# Design review: a minibinder for a response regulatory domain

An aspartate stood out among the mostly hydrophobic side chains along one helix of the target, a response regulatory domain-containing protein. That helix and the loops beside it formed most of the site for a 63-residue, three-helix minibinder.

Target sequence: MEIKPIFLIIEDNLIDQLVIKQLLTKVLDIDQIIIANNGREGIQWLVTKNNDRPLIILLDIQMPIMNGFEFLEEFHKLKKGIKKGIQIYILSSTLDPDEIAAITANKYVSAFLNKPFPIDEFKTILLNY

Starting binder sequence: DIELLVKILAEFIKQGEVSEEEYRLFKAVIEHEDIFFDDNPELKERFAKLFERFRKLYERLNQ

The two are predicted to dock like this:
Amino acid sequence: MEIKPIFLIIEDNLIDQLVIKQLLTKVLDIDQIIIANNGREGIQWLVTKNNDRPLIILLDIQMPIMNGFEFLEEFHKLKKGIKKGIQIYILSSTLDPDEIAAITANKYVSAFLNKPFPIDEFKTILLNY
Amino acid sequence: DIELLVKILAEFIKQGEVSEEEYRLFKAVIEHEDIFFDDNPELKERFAKLFERFRKLYERLNQ
Repeated sequence: MEIKPIFLIIEDNLIDQLVIKQLLTKVLDIDQIIIANNGREGIQWLVTKNNDRPLIILLDIQMPIMNGFEFLEEFHKLKKGIKKGIQIYILSSTLDPDEIAAITANKYVSAFLNKPFPIDEFKTILLNY
Repeated sequence: DIELLVKILAEFIKQGEVSEEEYRLFKAVIEHEDIFFDDNPELKERFAKLFERFRKLYERLNQ
């Protein structure tokens, strides 16, 4: 039996949520997707989760309440056991090289993905791991 | 809910507002339309027609 990762989508935009969920389901055959509408909801889910499956976080940077940078600060404070084996991919529409550099410098960030969610590029990334 | 995508697109056209981010998002949907509308060819055709109207609106606003 193949073990598939769980996805946590941290995104406030309903259209982006629906598009990402559909692409993950149909292209990658993902069976468990959690939606958090902001960084605080994402942290809440992480501290209460109970799972052995790999976890991939798709994190939008520009959100109200707790933006993606604030999420990464709170993520850093979490216990090591909670953070183990988690991959974080940043989603953003930014073309600003300074902003992209700041994003990719964070040690928890596996890659930057330019919105709209690039399912074909992402599939290639996962296949190389 | 995929039907929601069609309703939202129709609403953007009605309001006459198109941002570049919105355009790129719906363009990505149309580029993968078989994935999004696999089980509903009528919804697929409706979305495609709406997207052409949306594209023309976007181009007009950004001439």

All structures and binding outcomes here were computed, and none was confirmed by experiment.

In the starting model, binder helix 1 lay against target L14, I15, L18 and Q22. Helix 2 ran from target S93 and P116 across I15, D16 and V19 to L23, K26 and V27. Each variant was made from, and compared with, the best design up to that point, called the template.

## Helices 1 and 2 along the target helix

The first variant combined L25→R and H32→Y in helix 2. Binder L25 had rested against target I15, D16 and V19, and H32 against target L23. The pair was predicted to boost binding and became the template. R25 formed a salt bridge with target D16 and a hydrogen bond to N13 while staying against I15, and Y32 bridged target L23 and I119. Arginine plausibly suited this spot because its aliphatic stem could cover the isoleucine while its charged tip paired with the aspartate, although this variant could not separate the two substitutions.

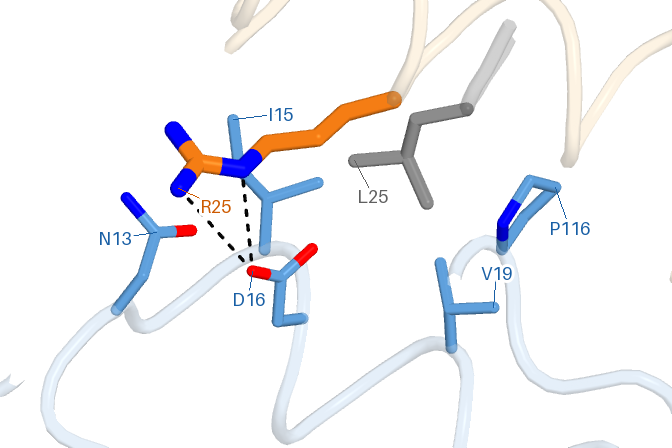
L25→R beside target N13, I15, D16, V19 and P116, with the old side chain in gray, the new one in orange and target residues in blue. Only one of the repeated predictions is pictured each time, with dashes for its possible hydrogen bonds; only those that persist from model to model count as bonds in the text.

In helix 1, I8→W replaced a side chain that had touched only target I15. Predicted binding was stronger, and the substitution was carried forward. The indole spread over target L14, I15 and L18, so broader coverage of this hydrophobic patch was the likely cause. Farther along the interface, binder Y32 gained a hydrogen bond to target D120.

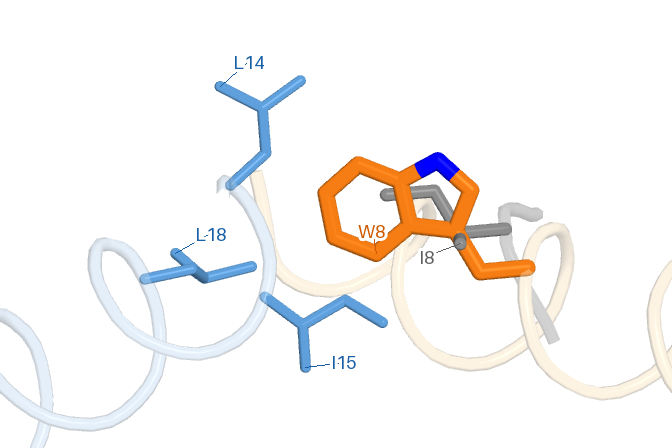
I8→W with target L14, I15 and L18.

## The ends of the binder helices

D1→F altered the binder's first residue, which had only grazed target L18. This was predicted to diminish binding, and the template kept its aspartate. F1 settled against L18, but binder F12 lost contact with target I15, Y32 lost its bond to target D120, and R25 no longer lay near target K115. Accommodating the ring may have shifted the binder at a cost to the rest of the interface.

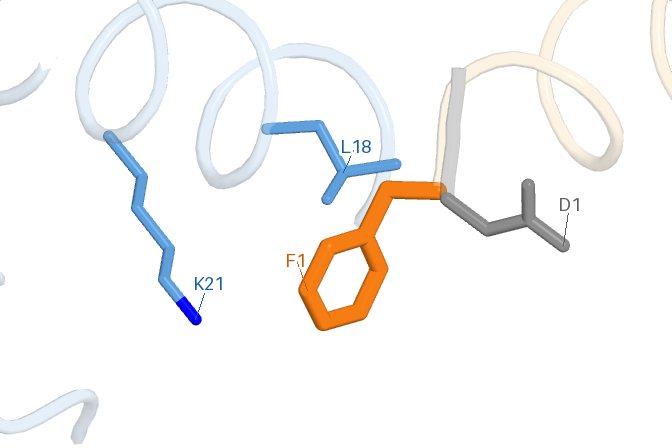
D1→F with target L18 and K21.

Near the end of helix 2, I35 leaned on target K26, and the next variant made it polar with I35→Q. Predicted binding was far weaker, so I35 stayed. The variant could not be placed reliably on the target, leaving no new contacts to interpret. The likely loss was a branched hydrophobic group against the lysine's carbon chain, in a nonpolar neighborhood that included target L23 and V27.

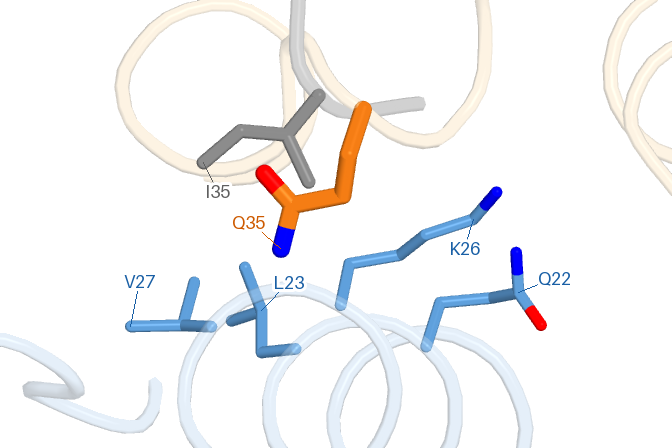
I35→Q overlaid on the template's pose, with target Q22, L23, K26 and V27.

L61→A shortened a helix 3 residue that had no lasting contact with the target. It made little difference to predicted binding and was not adopted. The alanine also stayed clear of the target. Binder R25 lost its hydrogen bond to target N13, which suggested that this bond was dispensable.

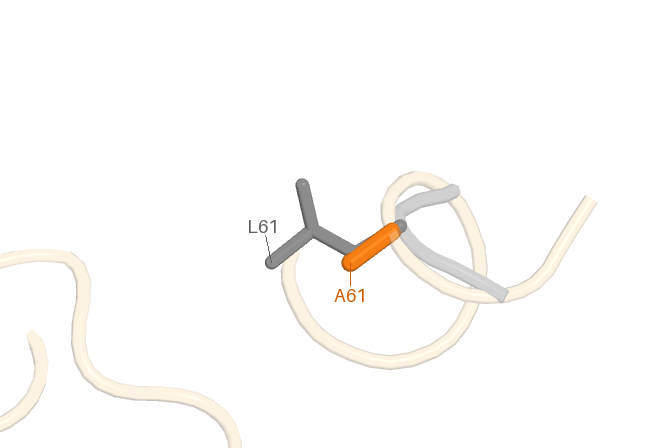
L61→A, with no target residue near enough to be drawn.

## Polar contacts around target Q22, S93 and D16

I2→N and R24→N were introduced together. In the template, binder I2 lay against target Q22 and R24 donated a hydrogen bond to target S93. Predicted binding stayed about level, and neither substitution was kept. N2 remained against Q22 and added a hydrogen bond to it, whereas N24 only brushed target P116. Either a gain offset a loss or neither position mattered much.

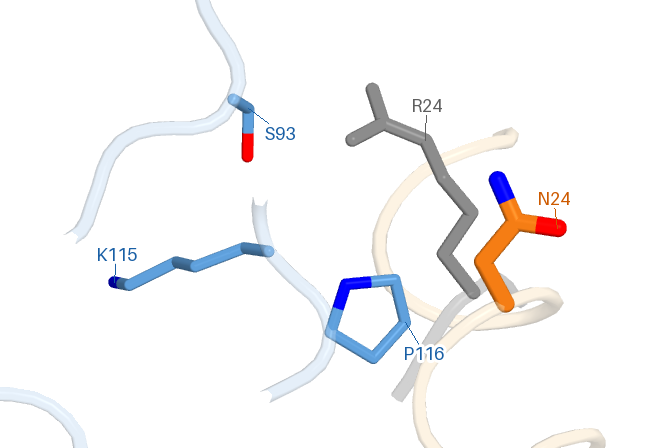
R24→N with target S93, K115 and P116.

Another double variant paired R25→K with D38→L. Binder R25 had engaged target N13, I15 and D16, with the like charge of K115 nearby, while loop residue D38 had scarcely reached target K26. Together they were predicted to diminish binding sharply, and both were discarded. K25 preserved the salt bridge, the hydrogen bond and the I15 contact but no longer packed against N13, and L38 found no steady partner. Such modest contact changes did not account for so large a drop. The loss of arginine's flat guanidinium group, of a negative charge near target K26, or of both may have been responsible.

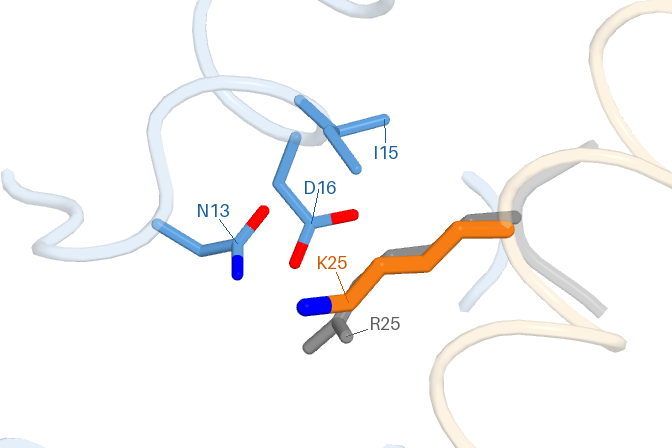
R25→K with target N13, I15 and D16.

Binder E21 was hydrogen-bonded to target S93 before the substitution E21→L. Predicted binding was essentially unchanged, and the template stood. The leucine lay against S93, binder R24 gained a hydrogen bond to the backbone of target K115, and R25 lost its bond to target N13. This edge of the site apparently did not require a polar partner at position 21.

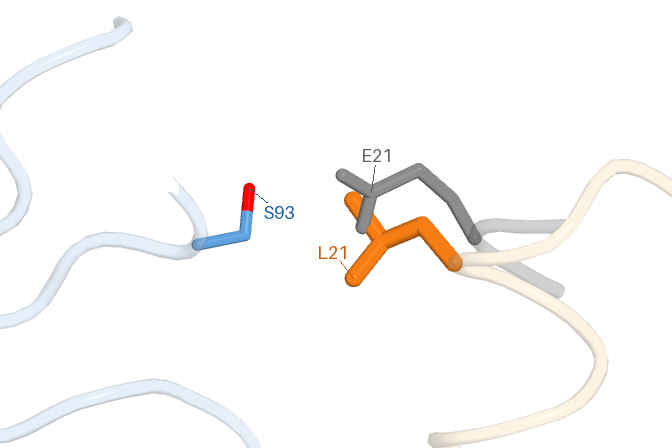
E21→L with target S93.

## Around target L18, L23 and K26

Y32→I removed a ring that had contacted target L23 and I119 and formed a hydrogen bond with D120. The variant was predicted to bind about as well as the template, which retained Y32. I32 reached only L23. Elsewhere, binder L5 picked up target I15, R24 met target S93, F36 traded target L23 for L18, and F12 left target I15. This repacking may have compensated, or the tyrosine's extra contacts may have been worth little.

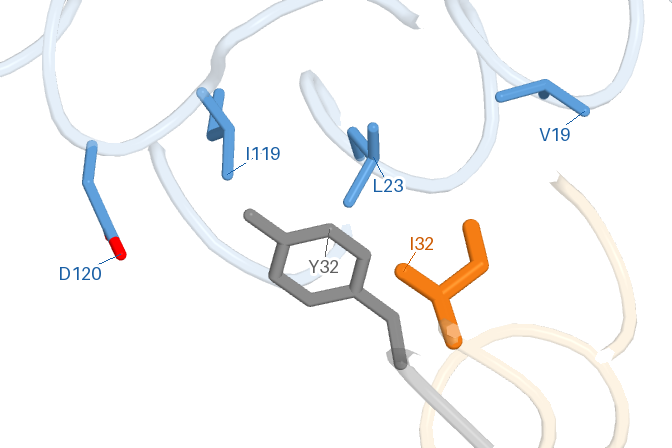
Y32→I with target V19, L23, I119 and D120.

At the N-terminus, D1→H exchanged the aspartate that skimmed target L18 for a small, polar ring. No appreciable change in binding was predicted, and D1 remained. Histidine touched L18 just as lightly, suggesting that the negative charge at this position was not essential.

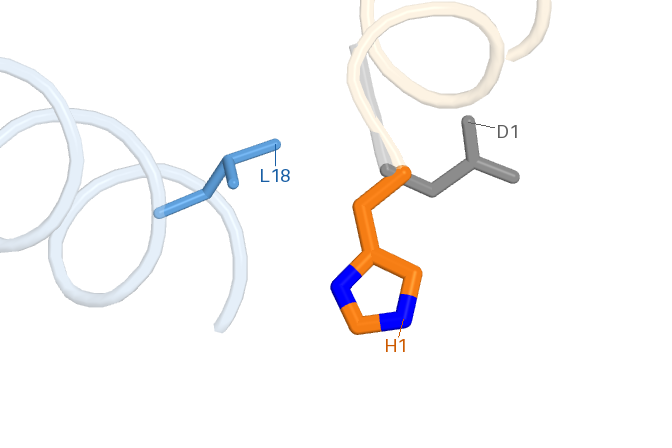
D1→H with target L18.

F36→L reduced a helix 2 side chain that had covered target V19, Q22 and L23. The substitution was predicted to boost binding and entered the template. L36 packed only against L23, but the backbones of binder I35 and L36 both formed hydrogen bonds to target K26. Binder Y32 exchanged its bond to target D120 for bonds to the backbone of F117 and I119, while F12 lost target I15. The smaller side chain probably let this end of the helix seat more closely.

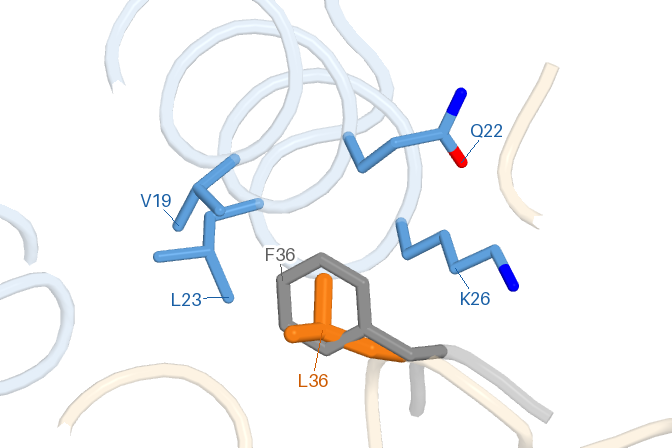
F36→L with target V19, Q22, L23 and K26.

## Helix 3 and the aromatic residues of helix 2

L50→E placed a charge in helix 3, where the leucine had made no persistent target contact. Predicted binding hardly moved, and the variant was set aside. The glutamate did not engage the target either, consistent with this helix lying outside the interface.

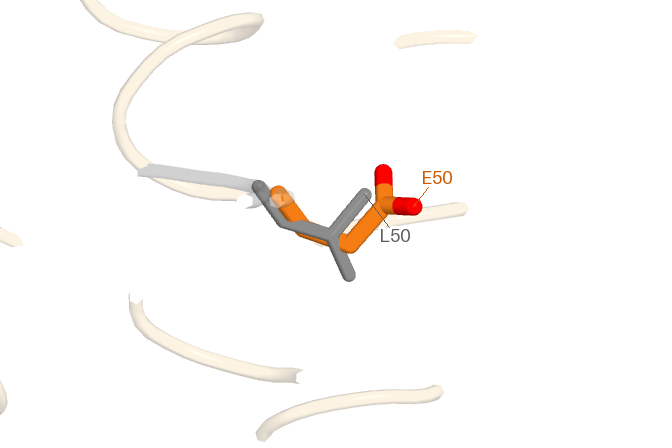
L50→E, with no target residue within drawing distance.

F26→Y added a hydroxyl to the binder ring that rested on target I15. Much weaker binding was predicted, and the template kept F26. No dependable pose emerged, so contacts could not show the cause. One possibility was that the ring occupied a tight, nonpolar space where a hydroxyl would clash or be buried without a partner.

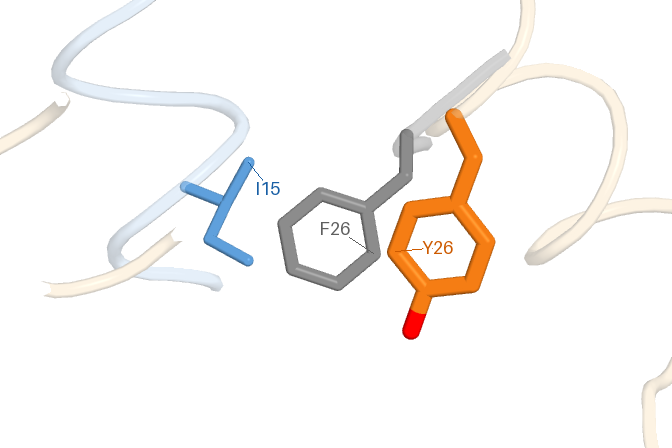
F26→Y with target I15.

Y32→N was made in a template whose tyrosine touched target L23 and I119 and bonded to the backbone of F117 and I119. It left predicted binding much as it was and was not taken forward. N32 kept only the L23 contact. As with isoleucine at this position, giving up the reach toward target I119 appeared to cost little.

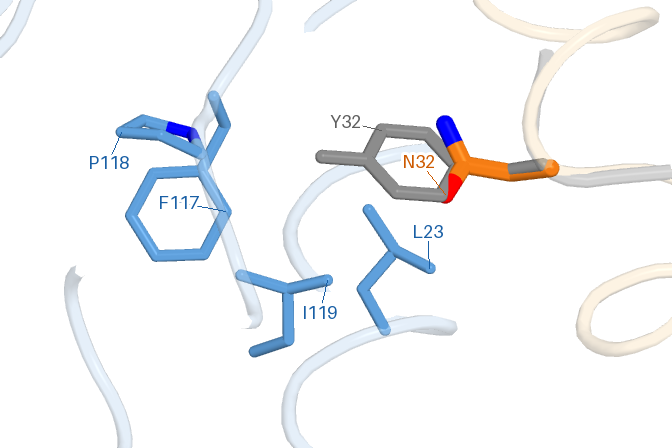
Y32→N with target L23, F117, P118 and I119.

## The binder's N-terminus against target L18 and Q22

D1→W put the largest aromatic side chain where the aspartate had made glancing contact with target L18. It was predicted to diminish binding greatly and was dropped. W1 lay on target L18 and Q22 and hydrogen-bonded to Q22, but binder I2 lost its own contact with Q22, and R25 moved away from target K115. The indole seemed to compete with its neighbor and may have disturbed the seating of the binder.

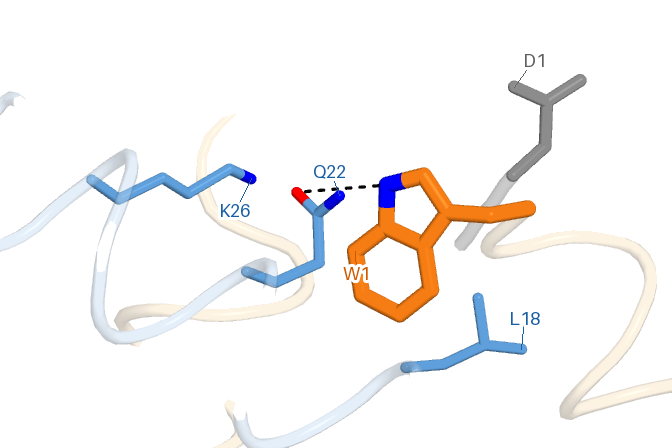
D1→W with target L18, Q22 and K26.

I2→L changed the branching of the binder residue lying against target Q22. Predicted binding was comparable to the template's, so I2 was retained. Leucine held the same contact, probably because of its similar size and character. Binder D39 gained a salt bridge to target K26 as I35 lost its backbone bond to that lysine, which may have been an even trade.

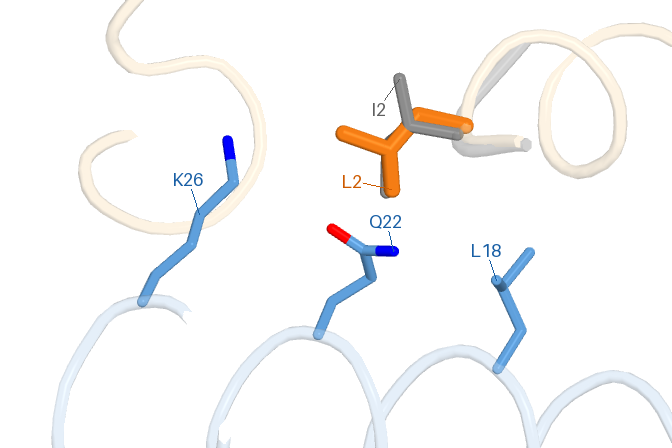
I2→L with target L18, Q22 and K26.

With D1→Y, a phenol ring replaced the aspartate at the fringe of target L18. Predicted binding was weaker, and the template was unchanged. Y1 hardly reached L18, and the only other difference was that binder R25 no longer sat near target K115, so the contacts did not explain the result. Across position 1, the penalty did appear to follow ring size: negligible for histidine, clear for phenylalanine and tyrosine, and large for tryptophan.

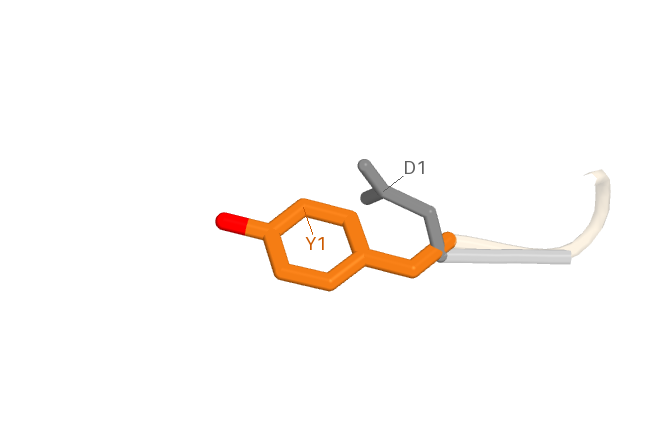
D1→Y, with no target residue close enough to be shown.

L4→V trimmed a helix 1 residue that by then had only marginal contact with target L18. The prediction showed no real shift in binding, and L4 was kept. Valine was equally peripheral. Binder W8 lost its contact with L18, suggesting that its packing against target L14 and I15 was enough.

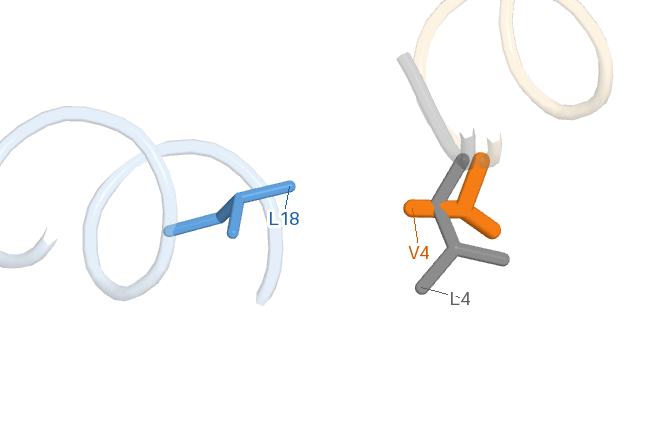
L4→V with target L18.

## The whole interface

The best design carried I8→W, L25→R, H32→Y and F36→L, and its predicted binding was far stronger than that of the starting design. Its interface was modelled with confidence and included a salt bridge between binder D38 and target K26.

Final binder sequence: DIELLVKWLAEFIKQGEVSEEEYRRFKAVIEYEDILFDDNPELKERFAKLFERFRKLYERLNQ

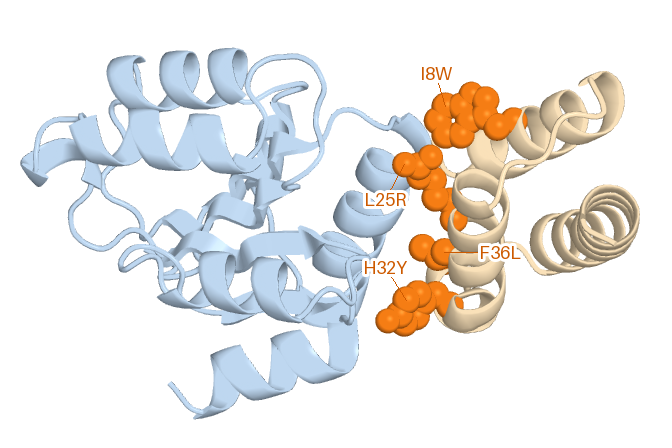
The final complex, with the target in pale blue, the binder in pale orange and side chains that differ from the start as orange spheres.

The predictions favored hydrophobic cover at both ends of the target helix. Around target L14, I15 and L18, that meant a broad tryptophan at binder position 8 and phenylalanine, without an added hydroxyl, at 26. Around target L23, K26 and V27, it meant isoleucine over polar glutamine at 35 and leucine over the bulkier phenylalanine at 36. They also favored complementary charges, with binder R25 facing target D16 and binder D38 near target K26, although neither position was varied alone.

Binder position 32 accepted tyrosine, isoleucine or asparagine, all of which touched target L23, and the substitutions tried at 2, 4, 21, 24, 50 and 61 had little predicted effect. The changes to avoid were a large aromatic at position 1, tyrosine at 26, glutamine at 35, and R25→K combined with D38→L.